# Substitutions in a minibinder against guanylate kinase

The target was guanylate kinase from Peptoniphilaceae.

Target sequence: MIYLIVGSSGSGKTTQANILRKRDNFFRIITYTTRAPRKGEINEVDYFFVNRETFLKLKREDFFLEVTEYSNNYYGTPKLEIEKYINSDKNAVLVVDLNGVKKIKEKFKNSICIYLKLDQATLVERMNARGDSTKKIEDRLKAAQDFTPYANYILDASKSVSKISREISEIVDITQK

Starting binder: PKFKSKEDEKEHYEMLIQGAIQQMKEVIDKVLRGGKETEKQRKELNELSEHFNEAVREWQKLN

Predicted complex (target, then binder):
Amino acid sequence: MIYLIVGSSGSGKTTQANILRKRDNFFRIITYTTRAPRKGEINEVDYFFVNRETFLKLKREDFFLEVTEYSNNYYGTPKLEIEKYINSDKNAVLVVDLNGVKKIKEKFKNSICIYLKLDQATLVERMNARGDSTKKIEDRLKAAQDFTPYANYILDASKSVSKISREISEIVDITQK
Amino acid sequence: PKFKSKEDEKEHYEMLIQGAIQQMKEVIDKVLRGGKETEKQRKELNELSEHFNEAVREWQKLN
Repeated sequence: MIYLIVGSSGSGKTTQANILRKRDNFFRIITYTTRAPRKGEINEVDYFFVNRETFLKLKREDFFLEVTEYSNNYYGTPKLEIEKYINSDKNAVLVVDLNGVKKIKEKFKNSICIYLKLDQATLVERMNARGDSTKKIEDRLKAAQDFTPYANYILDASKSVSKISREISEIVDITQK
Repeated sequence: PKFKSKEDEKEHYEMLIQGAIQQMKEVIDKVLRGGKETEKQRKELNELSEHFNEAVREWQKLN
């Protein structure tokens, strides 16, 4: 089964994907991006952080299933990695943005989208605590994405990491083959 | 749930521990800025503390 974890910055989507990948028969497909790592993000764990030249080379080589642009950065899902899990009894998890989830759901209608939803006040509080600038927070609010049309499940991302992890585990237990 | 290895199970609980610490820090920072602890914030801190302690206990079993 393919699982998509979506949500705004500060929703904990990468944290939850990394927690889920520790389970037996669970694998994380790491998305490529041209943006700089945020505080606490780790290359090859949260994203493959690559420069634009490397990204465009991989794009020319037809390496990506989908490519999206958000806030002047590219994002791409590795084609061979996602294809490896589509017809298997294994589970894979991805972290994707709105355009990424749209394209993946169009190609893989049986994929499960889990939306970690924050209200704007909680998002601001989390971004402030993370050390994000006032300008960066304002830009995020203006660029707010609505994942609701693509969500199979919507979770309250204001809950503890442990509680959200348990809720995701329950969804996986009822949806995996 | 089953884990891929003992090391993966340890890392699972370490991530839960670090998540609880970060969330507690965020609530405490709000309390300090506000000059008082609200009932909502007290409940949040109590729940986060319970999740932290649970994760530490599970992590210790694996050492």

All structures and binding outcomes here were computed, and none was measured.

## Mutant 1

P1I with L16Y — predicted call: much worse. In the starting binder, the first parent sequence, Pro1 rested against target Arg23, while Leu16 grazed target Ile19, Val161, Ser162 and Ser165. Tyrosine may have crowded that space, but the mutant had no reliable pose to check.

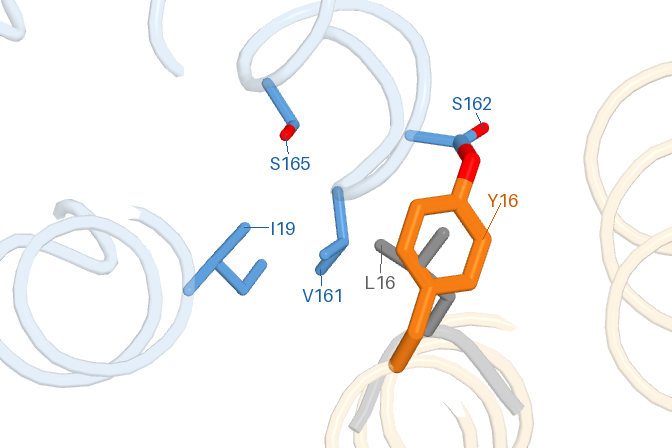
L16Y near target Ile19, Val161, Ser162 and Ser165, with the old side chain gray, the new one orange and target residues blue. In every panel, a dashed line is a polar contact in that particular model; a bond that most other predictions lack is treated as absent in the text.

## Mutant 2

The F3Y/K4E/D8L variant was predicted to bind far less strongly. Binder Phe3 had leaned on target Lys22, Asp8 had formed a salt bridge with it, and Lys4 had hydrogen-bonded to the backbone of target Arg21, Lys22 and Phe26. Leucine cannot form a salt bridge, and glutamate cannot donate side-chain hydrogen bonds to carbonyls. Either could explain the uncertain placement.

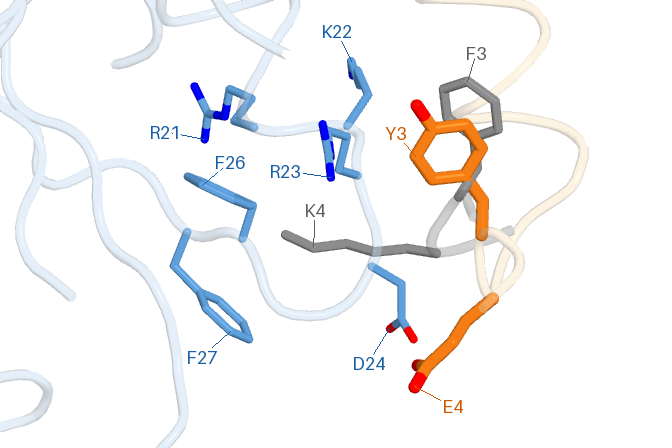
K4E and F3Y, overlaid on the parent pose, beside target Arg21 to Asp24, Phe26 and Phe27.

## Mutant 3

Variant E44R, assessed against the target: a large predicted loss in affinity. Glu44, in the binder's second helix, had made no consistent contact, and the mutant could not be placed with confidence. The contacts did not explain this result.

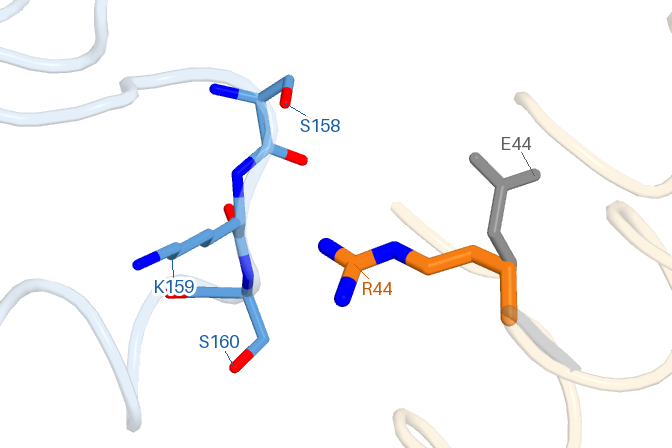
E44R, overlaid on the parent pose, near target Ser158, Lys159 and Ser160.

## Mutant 4

Following K2Q, Q22N and L48R, the modelled complex was far less stable. Binder Lys2 had shared a backbone hydrogen bond with target Asp24, Gln22 had brushed target Ala129, and Leu48 had lain against target Ser160. Burying a charge at position 48 may have been costly, though no dependable pose emerged.

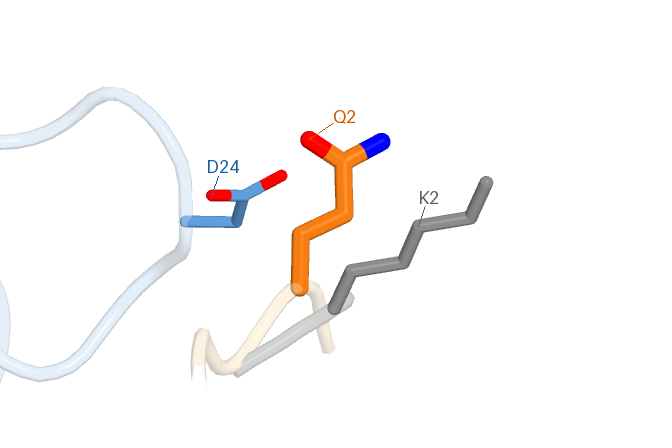
K2Q, overlaid on the parent pose, beside target Asp24.

## Mutant 5

When it came to K4V, predicted binding got much worse. Lys4, in the binder's opening loop, had reached the backbone of target Arg21 and Phe26 and lain along target Arg23. Valine is short and has no side-chain donor, so it probably removed an anchor, leaving the binder's position unresolved.

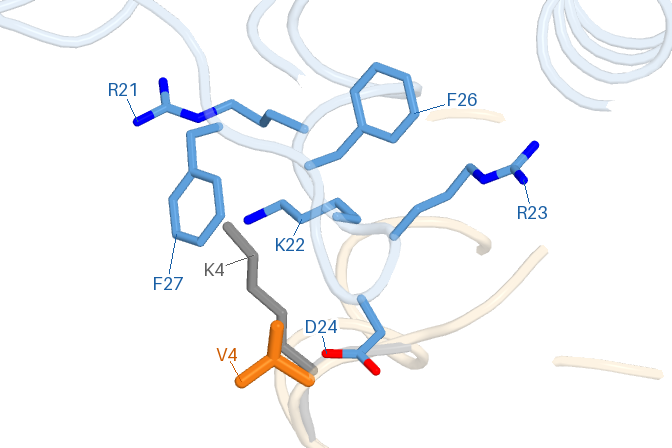
K4V, overlaid on the parent pose, beside target Arg21 to Asp24, Phe26 and Phe27.

## Mutant 6

K2G with F3H — predicted call: much worse. These binder positions had held target Asp24 through the backbone and target Lys22 through the phenyl ring. Glycine may have loosened the loop, and histidine offers less nonpolar surface. No convincing pose was found.

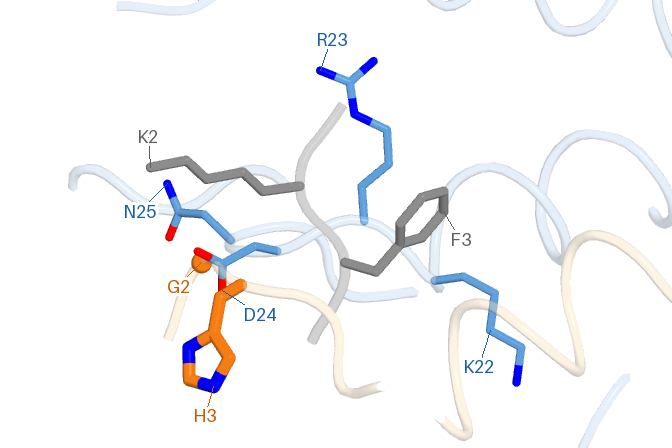
F3H and K2G, overlaid on the parent pose, beside target Lys22 to Asn25.

## Mutant 7

The L48I variant was expected to bind less strongly. Binder Leu48 had sat against target Ser160, whereas the isoleucine mutant had no trustworthy placement. The two residues are the same size, so branching nearer the backbone may have spoiled the fit or the helix.

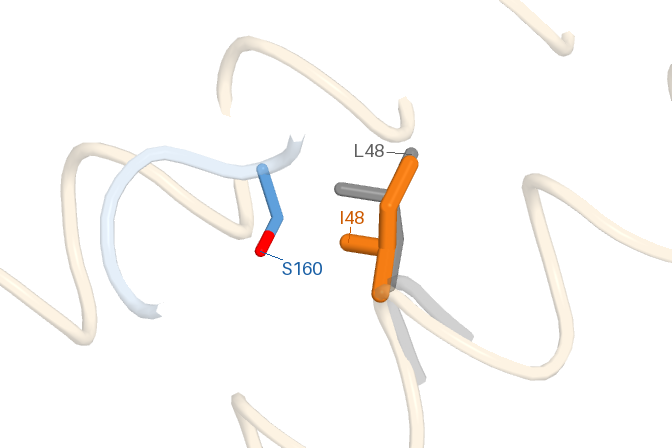
L48I beside target Ser160.

## Mutant 8

Variant K4R/E47L, assessed against the target: a large predicted loss in affinity. Binder Lys4 had bonded to the target backbone, and Glu47 had paired with target Lys163. Arginine keeps a charged donor, while leucine gives up the salt bridge. With no reliable pose, their effects could not be separated.

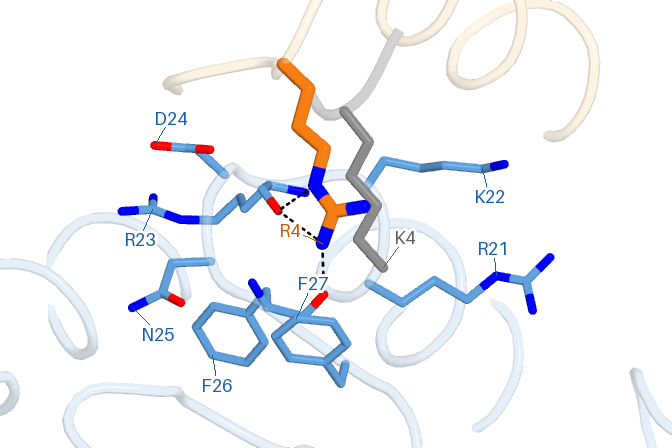
K4R beside target Arg21 to Phe27.

## Mutant 9

Following K2Q, F3V and Q23N, the modelled complex was far less stable and its arrangement uncertain. Besides the loop contacts of Lys2 and Phe3, the binder had used Gln23 to hydrogen-bond to the backbone of target Lys159 and Val161. Asparagine, one carbon shorter, may have fallen short, and valine may have covered less of target Lys22.

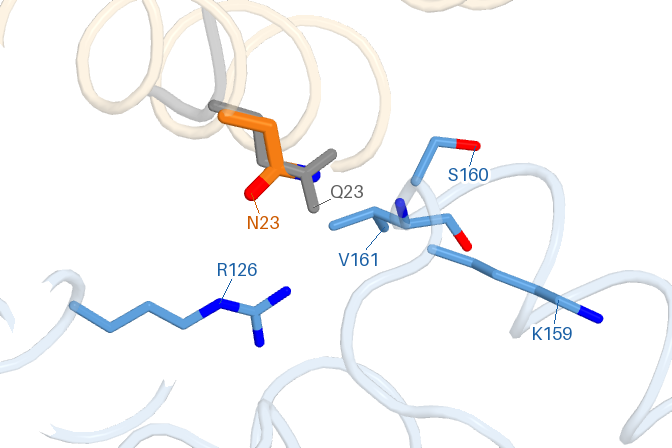
Q23N, overlaid on the parent pose, near target Arg126, Lys159, Ser160 and Val161.

## Mutant 10

As for H12Y and M15L, predicted binding got better. In the binder's first helix, His12 had touched target Lys22, and Tyr12 also reached target Ile19. Leu15 kept methionine's contacts with target Asn18, Ile19 and Lys22. Improved nonpolar packing plausibly outweighed the loss of the binder's Lys4 backbone bond and Asp8 salt bridge to target Lys22, and its Glu54 salt bridge to target Arg166. Both substitutions entered the parent sequence.

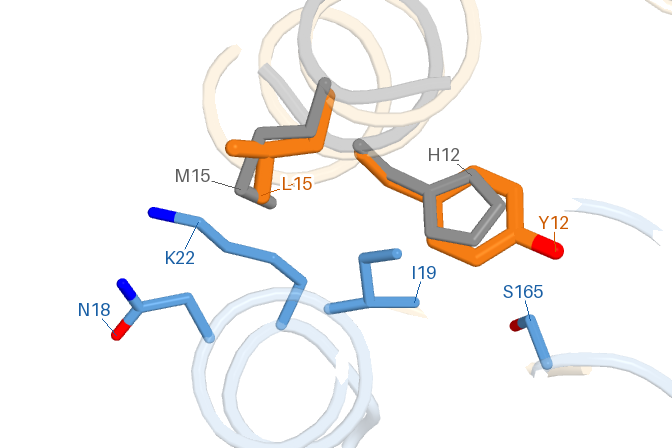
M15L and H12Y near target Asn18, Ile19, Lys22 and Ser165.

## Mutant 11

Y12Q, L16Q and E54N — predicted call: much worse. Binder Tyr12 had covered target Ile19 and Lys22, Leu16 had skimmed target Ile19 and Val161, and Glu54 had only grazed target Arg166. Polar glutamines probably suited this nonpolar patch poorly, although the pose was too uncertain to tell.

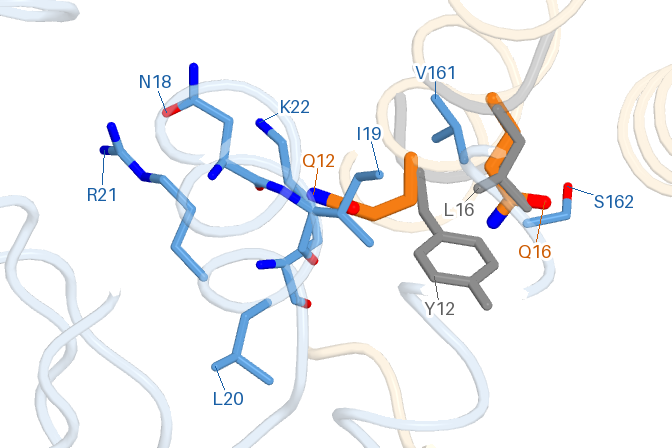
Y12Q and L16Q, overlaid on the parent pose, near target Asn18 to Lys22, Val161 and Ser162.

## Mutant 12

The D8L/L15M/H51Y variant was predicted to bind far less strongly. Binder Asp8 and Leu15 had both touched target Lys22, and His51 had hydrogen-bonded to target Ser160. Methionine had been accommodated in the starting binder, so the lost charge at position 8 or added bulk at 51 seemed likelier causes. No credible pose settled the question.

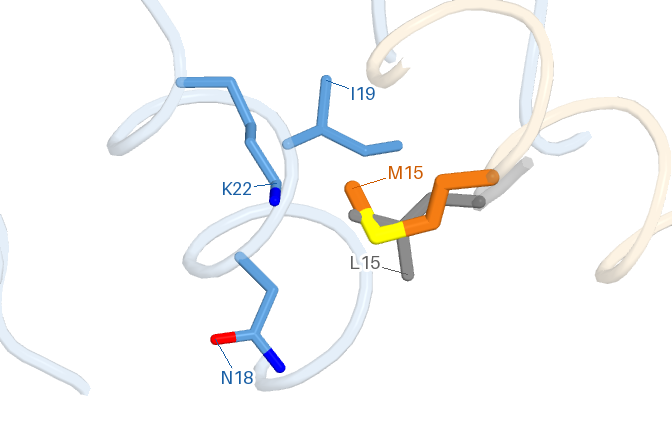
L15M beside target Asn18, Ile19 and Lys22.

## Mutant 13

Variant F3S, assessed against the target: a large predicted loss in affinity. The binder's Phe3 ring had rested on target Lys22, whose long carbon chain makes a good nonpolar partner. Serine probably offered too little surface, and the mutant found no clear placement.

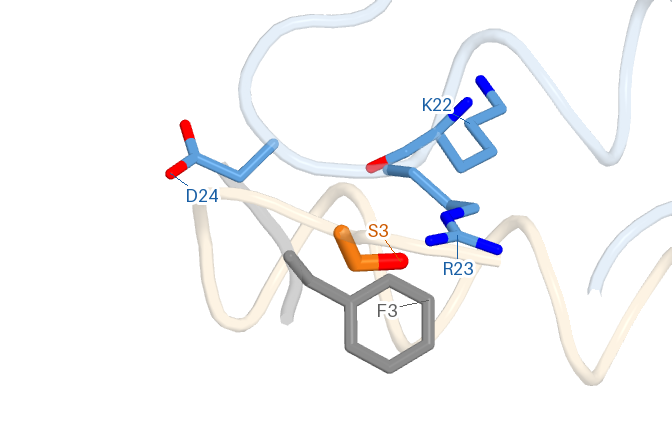
F3S, overlaid on the parent pose, beside target Lys22, Arg23 and Asp24.

## Mutant 14

Following G19W and K30Y, the modelled complex was far less stable and poorly defined. Binder Gly19 had just met target Val161, while Lys30 had no steady partner in this parent sequence. Tryptophan may simply not have fitted where glycine sat.

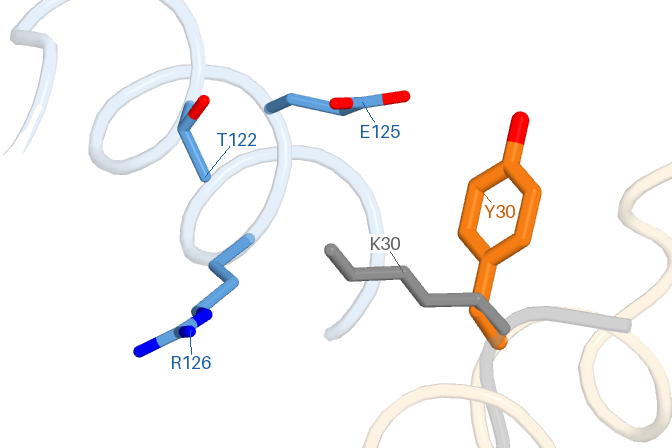
K30Y, overlaid on the parent pose, near target Thr122, Glu125 and Arg126.

## Mutant 15

With K4R alone, predicted binding got better. Binder Arg4 kept lysine's hydrogen bonds to the backbone of target Arg21 and Phe26 and added one to that of target Arg23, as its several donors allow. Its packing shifted from target Arg23 and Phe27 to Asp24, and binder Glu47 came to rest against target Lys163. This cast suspicion on E47L in mutant 8, although the parent sequence had since changed. K4R was carried forward.

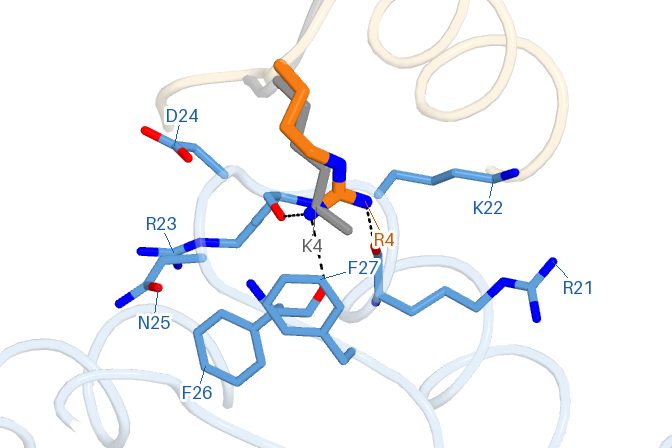
K4R beside target Arg21 to Phe27.

## Mutant 16

F3Y, D8N and E54M — predicted call: much worse. Binder Tyr3 added target Arg23 to its Lys22 contact, Asn8 grazed target Lys22 as aspartate had, and position 54 traded a faint contact with target Arg166 for one with Ser162. Binder Leu16 and His51 gained packing on target Val161 and Ser160, respectively, but Arg4 lost its bond to target Arg23. These shifts hardly explained so large a drop, though removing two negative charges near a basic surface may have contributed.

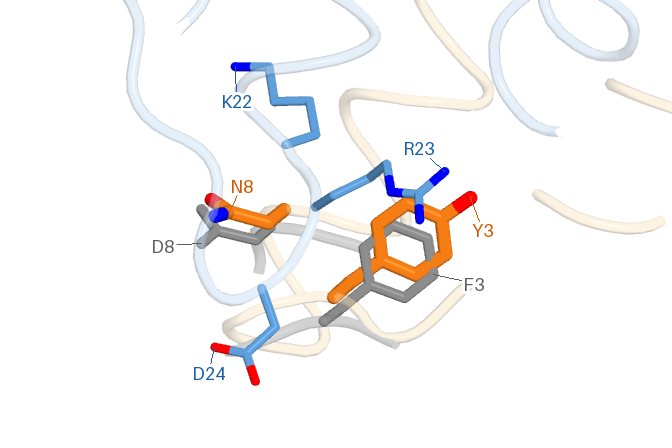
F3Y and D8N near target Lys22, Arg23 and Asp24.

## Mutant 17

The Q22R/E44R/H51D variant was expected to bind more strongly. Binder positions 22 and 44 had lacked steady contacts. Now Arg22 brushed target Thr15 and Val161, and Arg44 hydrogen-bonded to the backbone of target Ser158, despite the like charge of target Arg126 nearby. Binder Asp51 kept histidine's bond to target Ser160 and contact with Ser162, while positions 47 and 51 both stopped packing against target Lys163.

Aspartate may have suited this basic region, but no substitution could be credited individually. E44R alone had fared badly in mutant 3, so its effect apparently depended on the surrounding sequence. All three were kept.

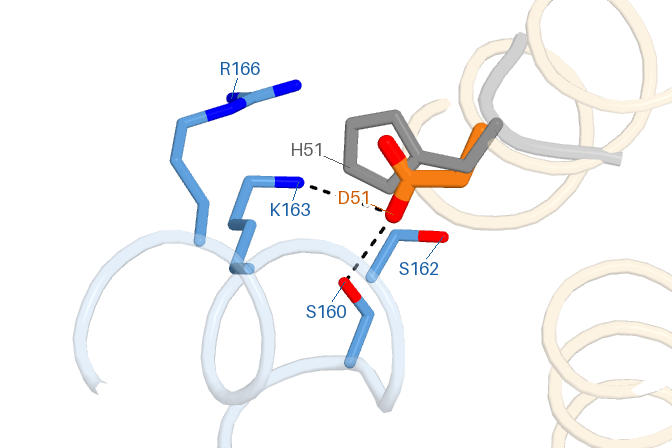
H51D near target Ser160, Ser162, Lys163 and Arg166.

## What the predictions favored

Mutant 17 was the best design overall, carrying K4R, H12Y, M15L, Q22R, E44R and H51D. It had a confidently modelled interface and was predicted to bind far better than the starting binder.

Final binder: PKFRSKEDEKEYYELLIQGAIRQMKEVIDKVLRGGKETEKQRKRLNELSEDFNEAVREWQKLN

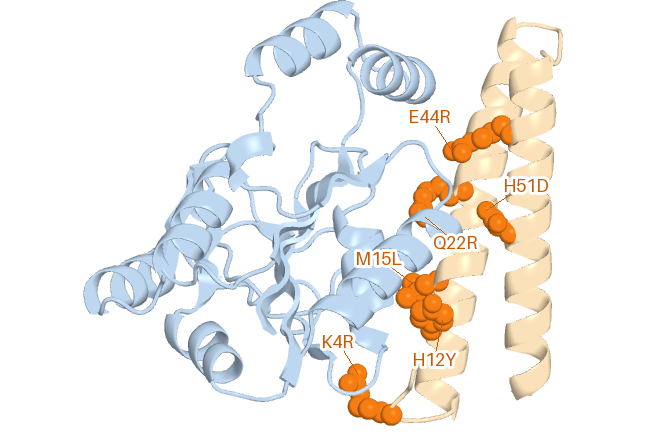
The final complex, with the target pale blue, the binder pale orange and side chains changed from the start as orange spheres.

Around target Arg21 to Phe26, the predictions favored phenylalanine at binder position 3 and a long, positive hydrogen-bond donor at 4, with arginine the best tried. Against target Asn18, Ile19 and Lys22, they favored the nonpolar surface of Tyr12, Leu15 and Leu16, with binder Glu11 pairing with the lysine's charge.

Around target Ser158 to Ser162, the preferred binder offered hydrogen bonds from Gln23, Arg44 and Asp51, with Leu48 packed against the target's Ser160. Binder Lys30 and Glu54 formed salt bridges with target Glu125 and Arg166, respectively.

The clearest substitutions to avoid were F3S, K4V, L48I and, in the starting sequence, E44R alone. Bulky aromatics at binder positions 16, 19 or 51, a shorter side chain at 23, and loss of the acids at 8, 47 or 54 also accompanied weaker predicted binding, but only in combinations, so those warnings were less certain.